# Substitutions in a minibinder against a Ralstonia E2/UBC family protein

The starting design is a helical minibinder of 68 residues. It lays its second helix across an E2/UBC family protein from Ralstonia, with support from its third helix.

Starting binder: MPESERLRELAARVRAAMAGPMSFIDYLQAQAELFDLYFNGDLSPAGAEEILRLMEELEDRYQEQQAQ

Target: MALLLNDDYKRLAAQGLVWSEVSVCRFLILNDFPLPVGLYTVPRANILVIIEARYPEAGHDMFWTAPRLVRSDGASIPNTENSGSTHNHTVDGVEYHRWSRHWSDDMASRWIPGKSNVDTIMQRITWALSKSPLS

Here is the predicted structure of the unmutated complex.
């Protein structure tokens, strides 16, 4: 059973993205997702998002990365989990590290049923990865 | 740097990007810059409103580009 709407999958394909799903857990995994240039010690990571059962009426909170991300400048990343945390998820032997992020109802960030989609999810994640300003 | 100059400079870069083809990654990065200025730029309410309008314009332009 698909986690996203048909239009979402068209968007992912048109954007040249590679993804996988673990349907029983409602995990959407964006494979080898590009990170902001030069900000982390790796250029890409797998990104895991839990798709709410009420999607697209409800958005998401949190996301997970594999590997654990390390800033190139040595800065700490607030509200992220280390290896072994009970908040992490393991998929096919790979540990995904939680980023505890919440997006407010402010006009800039709110989830709008009927408008918000998989692009919104990727925008929120890229935003969080860029400066982590909402820690 | 004055708020008006910061807004003008970012708006100019975003509008220049919108004038040509944008990859999805370019679009995401442009939106992230706008979000950063909106939340972390210590803007007046008028400045924040201007960034919101630019975010919407960027999204509309990207969606228009994808439909062609």
């Amino acid at each position: 059973m698909a986690l996203l709407l048909n239009d979402d999958y068209k968007r992912l394909a048109a954007q040249g993205l590679v993804w996988s799903e673990v349907s029983v857990c409602r995990f959407l995994i964006l494979n080898d997702f590009p990170l902001p240039v030069g900000l982390y010690t790796v250029p890409r990571a797998n990104i895991l998002v839990i798709i709410e059962a009420r999607y697209p009426e409800a958005g998401h909170d949190m996301f997970w990365t594999a590997p654990r991300l390390v800033r190139s400048d040595g800065a700490s990343i607030p509200n992220t989990e280390n290896s072994g945390s009970t908040h992490n998820h393991t998929v096919d032997g790979v540990e995904y590290h939680r980023w505890s992020r919440h997006w407010s109802d402010d006009m800039a960030s709110r989830w709008i049923p009927g408008k918000s989609n998989v692009d919104t999810i990727m925008q929120r994640i890229t935003w969080a990865l860029s400066k982590s300003p909402l820690s | 740097m004055p708020e008006s100059e910061r807004l003008r400079e970012l708006a100019a870069r975003v509008r220049a990007a919108m004038a040509g083809p944008m990859s999805f990654i370019d679009y995401l990065q442009a939106q992230a810059e706008l979000f950063d200025l909106y939340f972390n730029g210590d803007l007046s309410p008028a400045g924040a409103e201007e960034i919101l309008r630019l975010m919407e314009e960027l999204e509309d332009r990207y969606q228009e580009q994808q439909a062609q």

At one end of helix 2, binder Phe24, Ile25 and Leu28 cover a largely nonpolar patch that includes target Leu17, Pro34 and Met122, while binder Tyr27 hydrogen-bonds to target Gln123. Further along, binder Ala32, Phe35 and Phe39 gather around target Trp127, and binder Tyr38, Phe39, Leu52 and Met55 meet the target loop from Asp106 to Ser109.

Structures and outcomes alike are computed: prediction, not experiment, decides how each design ranks. Each step modifies the incumbent, the best design so far, and is compared with it. Substitutions always refer to the binder.

## Step 1: L28Q and F35W

With L28Q and F35W, the design ranks far worse than the start. Binder Leu28 had rested against target Met122, Gln123 and Thr126, and binder Phe35 against target Trp127. The variant cannot be placed reliably. A polar amide may be costly to bury, or the larger indole may not fit.

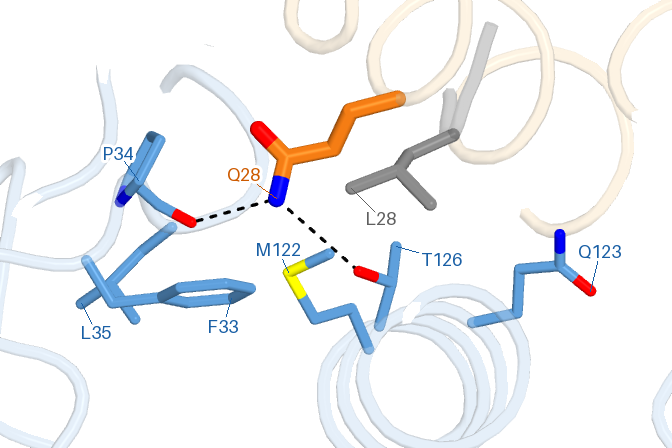
L28Q among target Phe33, Met122, Gln123 and Thr126, with the old side chain in gray, the new one in orange and target residues in blue. These views use one predicted model apiece and draw its polar contacts as dashes; the text follows the consensus of the predictions, so the two can differ.

## Step 2: F35A and Q66E

F35A with Q66E sharply reduces predicted binding, leaving no dependable pose. Alanine removes the ring that lay against target Trp127, whereas binder Gln66 only grazed target Ala14. The lost aromatic contact therefore seems the likelier cause.

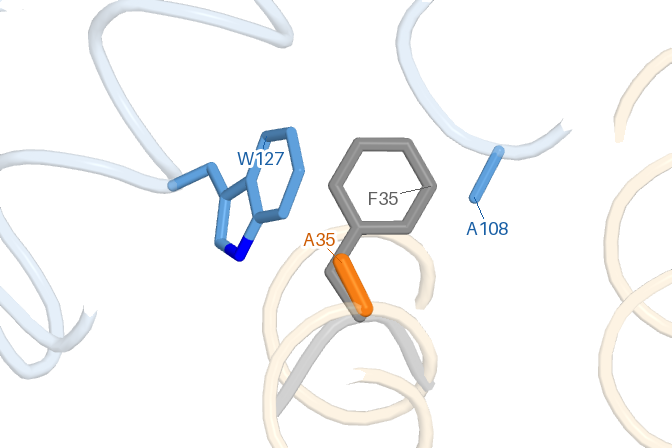
F35A near target Ala108 and Trp127, with the variant superimposed on the earlier design's pose.

## Step 3: F35Y, D36E and M55K

Together, F35Y, D36E and M55K rank better than the start and form the new incumbent. Binder Tyr35 keeps target Trp127 and also reaches target Ser109 and Gln123. Binder Glu36, a methylene longer than aspartate, hydrogen-bonds to the tryptophan it previously just brushed. Binder Lys55 gives up methionine's contact with target Ala108, while binder Gln29 gains a hydrogen bond to target Ser130. Fuller engagement of the tryptophan plausibly helps, but no substitution can be credited alone.

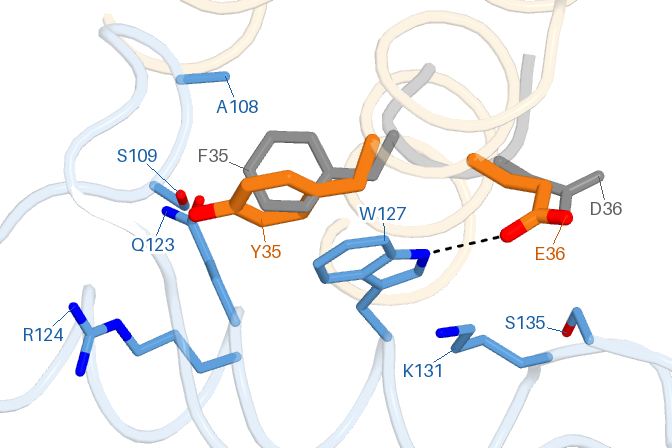
F35Y and D36E with target Ser109, Gln123 and Trp127.

## Step 4: Y27M and Y35R

The Y27M and Y35R variant scores below the incumbent. Binder Met27 lacks the hydroxyl that bonded to target Gln123 and finds no lasting contact. Binder Arg35 stays on target Trp127 but loses target Ser109 and Gln123. The binder shifts, suggesting that flexible chains locate the helix less well than the rings did.

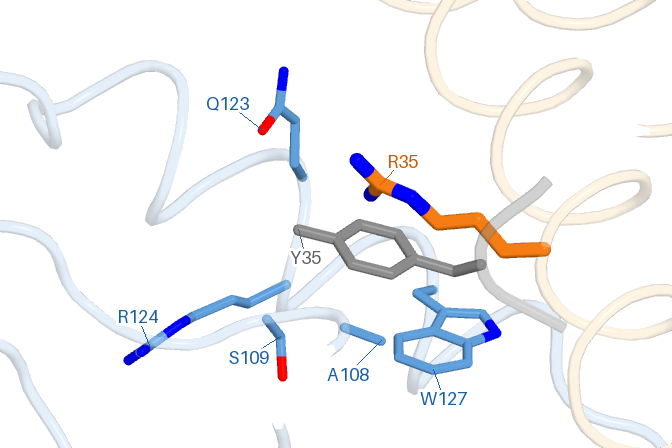
Y35R beside target Ser109, Gln123, Arg124 and Trp127.

## Step 5: A32V, E36L and Y38F

After A32V, E36L and Y38F, the modelled interaction gets much weaker. Binder Leu36 and Phe38 cannot make their predecessors' hydrogen bonds to target Trp127 and Asp106, respectively. Binder Val32 only skims the surface where alanine sat closely, perhaps because its branch needs more room. The pose moves, and binder Leu28 loses target Met122 and Gln123. Added hydrophobicity does not make up for these losses.

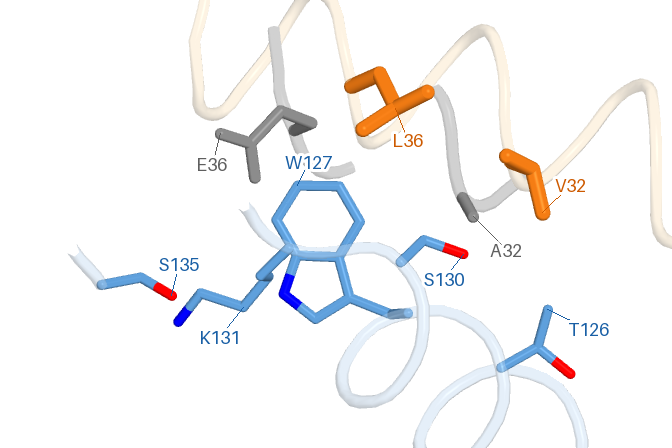
A32V and E36L near target Thr126, Trp127 and Ser130.

## Step 6: E36G and Y62W

Pairing E36G with Y62W is expected to reduce affinity greatly. In the incumbent, binder Glu36 hydrogen-bonds to target Trp127 and binder Tyr62 to target Gln15. Glycine removes the carboxylate and tends to destabilize helices, but the variant's placement is too uncertain to show what either new residue does.

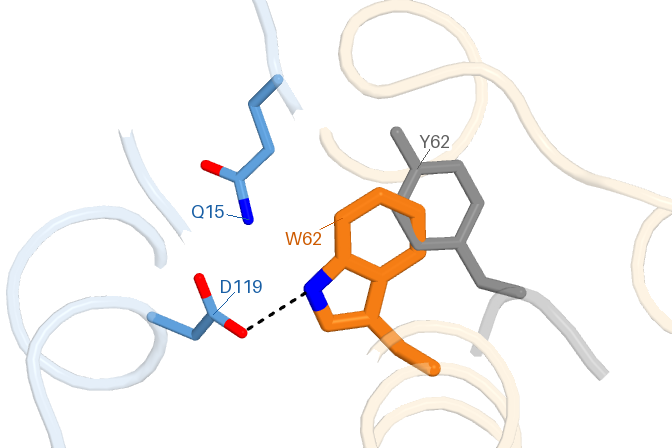
Y62W with target Gln15 and Asp119.

## Step 7: F39E and Y62W

The design carrying F39E and Y62W ranks far worse. Binder Phe39 had bridged target Trp127 and the neighbouring loop; glutamate instead brings negative charge close to target Asp106, where repulsion is plausible. Binder Ala32 also loses target Thr126 and Trp127. A hydrogen bond from binder Trp62 to target Asp119 and new salt bridges to target Lys115 do not compensate.

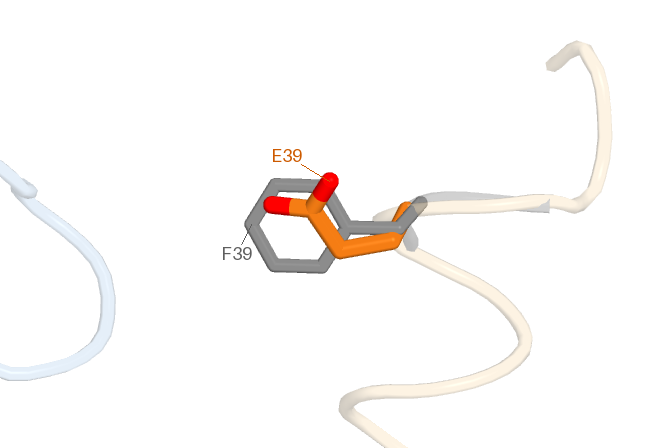
F39E with the old binder superimposed on the new pose, and no target residue near enough to draw.

## Step 8: A32R and K55Q

Predicted binding falls steeply with A32R and K55Q, and no trustworthy pose emerges. Binder Lys55 had only a glancing contact with target Gln123, but binder Ala32 sat directly against target Thr126 and Trp127. That spot probably has little room for a long, charged arginine.

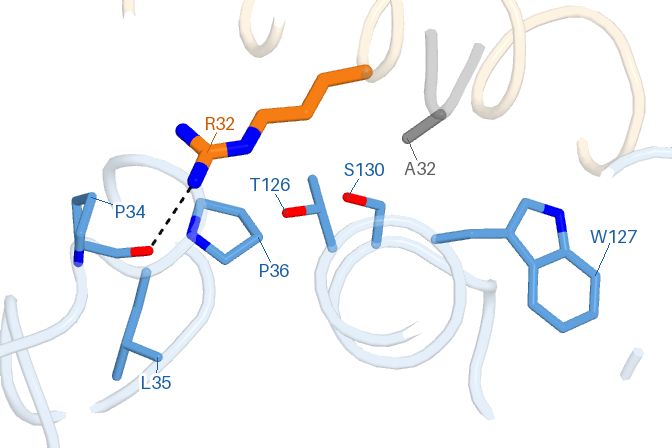
A32R near target Pro36, Thr126, Trp127 and Ser130.

## Step 9: F24L, Y27I and A32T

The combination of F24L, Y27I and A32T scores far below the incumbent. It removes the binder ring spanning target Leu17, Phe33 and Met122, deletes the hydroxyl bonded to target Gln123, and puts a branched residue at binder position 32. Any of these could matter, and the predicted arrangement is too unsure to separate them.

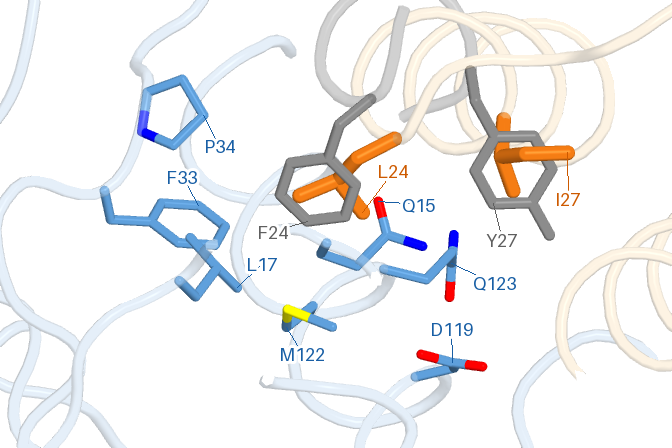
F24L and Y27I with target Leu17, Phe33, Asp119, Met122 and Gln123.

## Step 10: L28F and Q66R

L28F and Q66R make the modelled interaction far weaker, with no credible pose. Binder Gln66 was peripheral, so suspicion falls on binder position 28. Variants with glutamine and with phenylalanine there both fare badly, suggesting that the site against target Met122, Gln123 and Thr126 suits leucine's size as well as its nonpolar character.

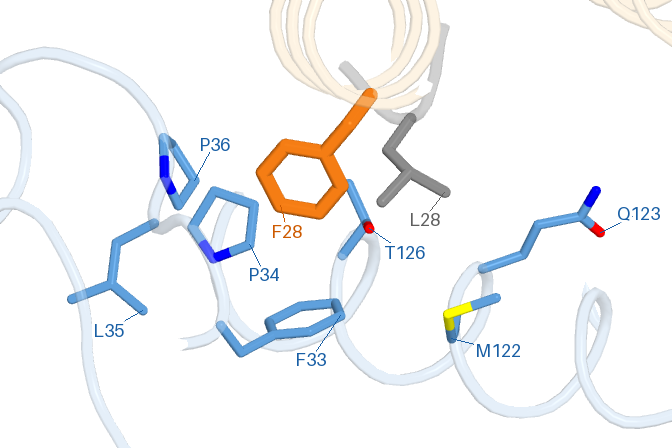
L28F among target Phe33, Met122, Gln123 and Thr126.

## Step 11: I25L and Q29M

I25L and Q29M improve predicted binding, and both are carried forward. Binder Leu25 retains target Pro34 and adds target Leu35. Binder Met29 stays against target Pro36 and trades its hydrogen bond to target Ser130 for packing. This proline-rich target loop seems to suit nonpolar partners, though the substitutions are not tested separately.

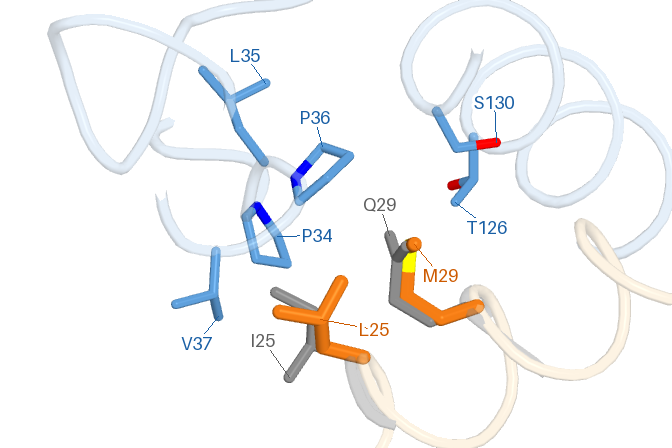
I25L and Q29M beside target Pro34, Leu35, Pro36 and Ser130.

## Step 12: E36D and Y62A

With E36D and Y62A, the design ranks far below the new incumbent. Binder Asp36 still hydrogen-bonds to target Trp127, whereas binder Ala62 loses the tyrosine's packing and hydrogen bond with target Gln15. That points toward the missing tyrosine, although the shorter acid may also carry a cost.

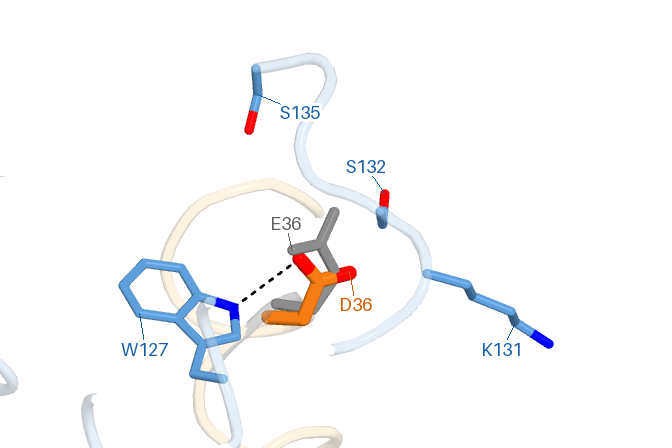
E36D near target Trp127, Lys131, Ser132 and Ser135.

## Step 13: L25V, D26E and F39D

L25V, D26E and F39D are together expected to reduce affinity. The smaller binder Val25 no longer reaches target Leu35, and binder position 26 has no stable contact either way. Binder Asp39 keeps target Trp127 and bonds to the backbone of target Ala108, but binder Tyr38 loses its hydrogen bond to target Asp106. Losses at either end of helix 2 could be responsible.

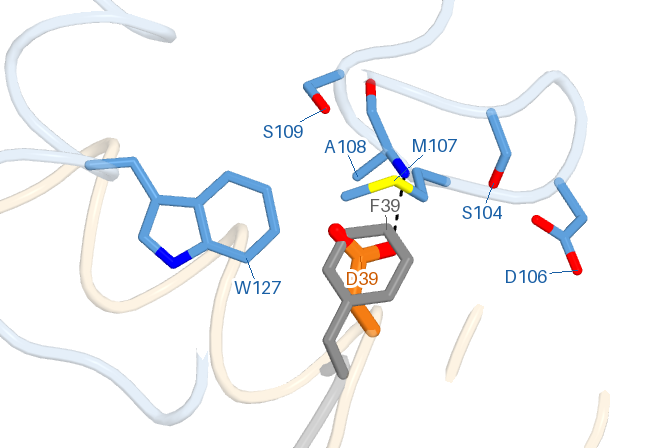
F39D with target Asp106, Met107, Ala108 and Trp127.

## Step 14: F24S, Y35E and Y62I

The modelled interaction weakens with F24S, Y35E and Y62I. Binder Ser24 hydrogen-bonds to target Gln15 but relinquishes target Phe33, Pro34 and Met122. Binder Glu35 leaves target Gln123 and Trp127, and binder Ile62 touches target Gln15 without tyrosine's hydrogen bond. The pose shifts, consistent with the lost rings having helped to seat the binder.

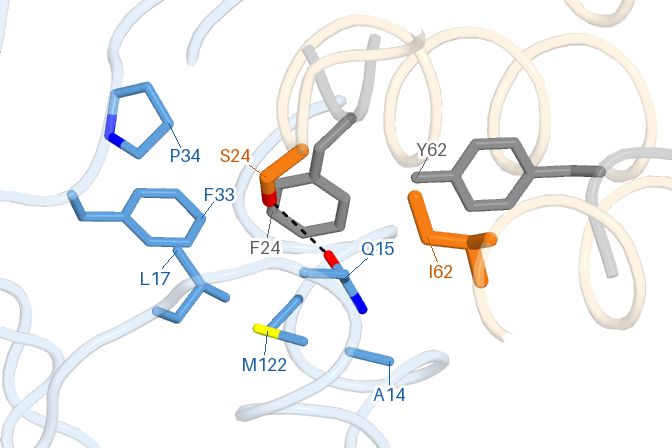
F24S and Y62I near target Gln15, Leu17, Phe33, Pro34 and Met122.

## Step 15: E9A and Q31T

The E9A and Q31T variant scores above the incumbent and replaces it. The substituted residues' own contacts do not explain why: binder position 9, in helix 1, stays off the interface, and binder Thr31 meets target Gln123 as glutamine did. The benefit may be indirect, since binder Tyr27 now lies against target Asp119, binder Tyr35 against target Ser109, and binder Glu59 hydrogen-bonds to target Gln123.

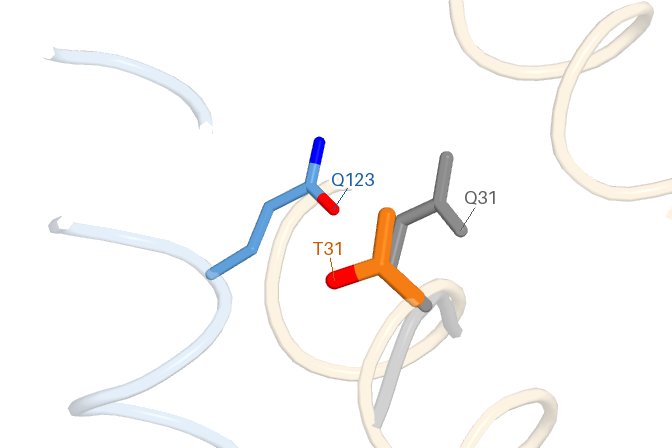
Q31T beside target Gln123.

## Step 16: Y27F and F39E

Y27F with F39E leaves predicted binding essentially unchanged, so the incumbent stays. Binder Phe27 loses hydrogen bonds to target Asp119 and Gln123 but rests against the latter, which gains a bond from binder Thr31. Binder Glu39 contacts target Met107 and Trp127, and binder Tyr38 exchanges target Asp106 for Met107. The new contacts may offset the lost ones. Despite step 7, glutamate at binder position 39 can be tolerated.

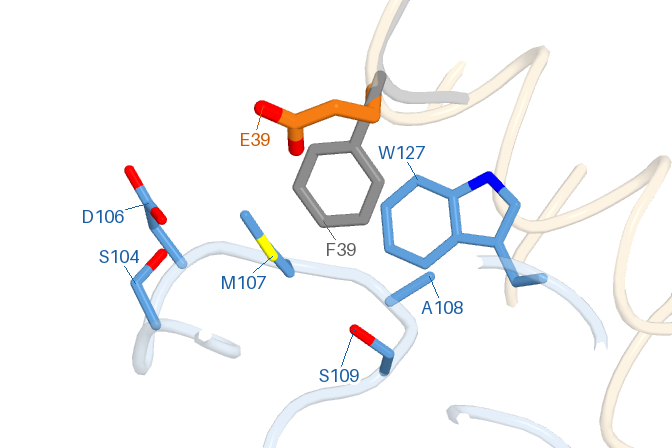
F39E with target Asp106, Met107, Ala108 and Trp127.

## Step 17: Y27F and E33D

Combined with E33D, Y27F ranks far worse. Binder Phe27 again loses its hydrogen bonds and now only grazes target Gln123, while binder position 33 has no persistent contact before or after. Since Y27F is tolerated in step 16, the contacts do not readily explain so large a drop. Aspartate's low helix propensity may contribute.

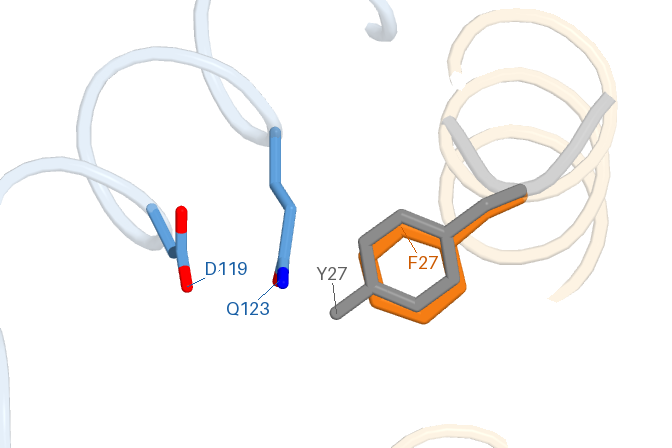
Y27F beside target Asp119 and Gln123.

## The resulting design: E9A, I25L, Q29M, Q31T, F35Y, D36E and M55K

The best design is the incumbent from step 15, which also carries the substitutions of steps 3 and 11. It ranks far better than the start, and its interface is predicted with confidence.

Final binder: MPESERLRALAARVRAAMAGPMSFLDYLMATAELYELYFNGDLSPAGAEEILRLKEELEDRYQEQQAQ

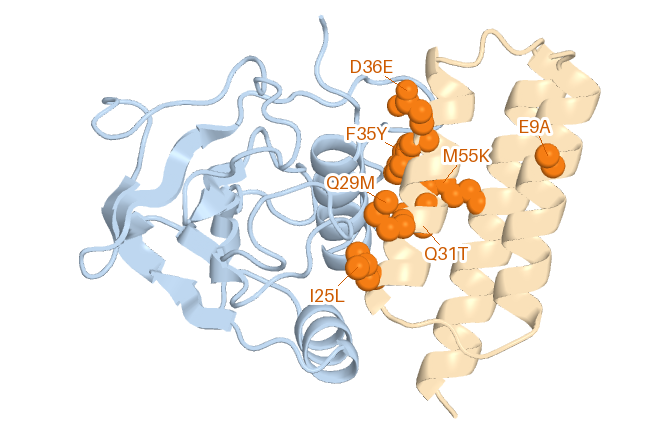
The whole final complex, with the target in pale blue, the binder in pale orange and side chains that differ from the start as orange spheres.

## What this target wants from a binder

The predictions favor a helix with a closely fitted nonpolar face bordered by hydrogen bonds. Because every step combines substitutions, preferences at single positions remain inferences.

At one end, the favored binder residues are an aromatic Phe24 and a medium-sized Leu28 against target Phe33 and Met122, with nonpolar Leu25 and Met29 along the target's Pro34 to Pro36 loop. Around target Trp127, the binder does best with a small Ala32, an aromatic Tyr35 and a hydrogen-bonding Glu36. Binder Phe39 completes that group, though it is replaceable in one context. Binder tyrosines combine packing with hydrogen bonding: Tyr27 toward target Asp119 and Gln123, Tyr38 toward target Asp106, and Tyr62, from helix 3, toward target Gln15.

The predictions disfavor binders that enlarge position 32, put a polar or bulkier residue at 28, strip the ring from 24 or 35, or replace Tyr62. An acid at binder position 39 is risky if it approaches target Asp106, and new polar contacts elsewhere are not expected to rescue a design that loses its central packing.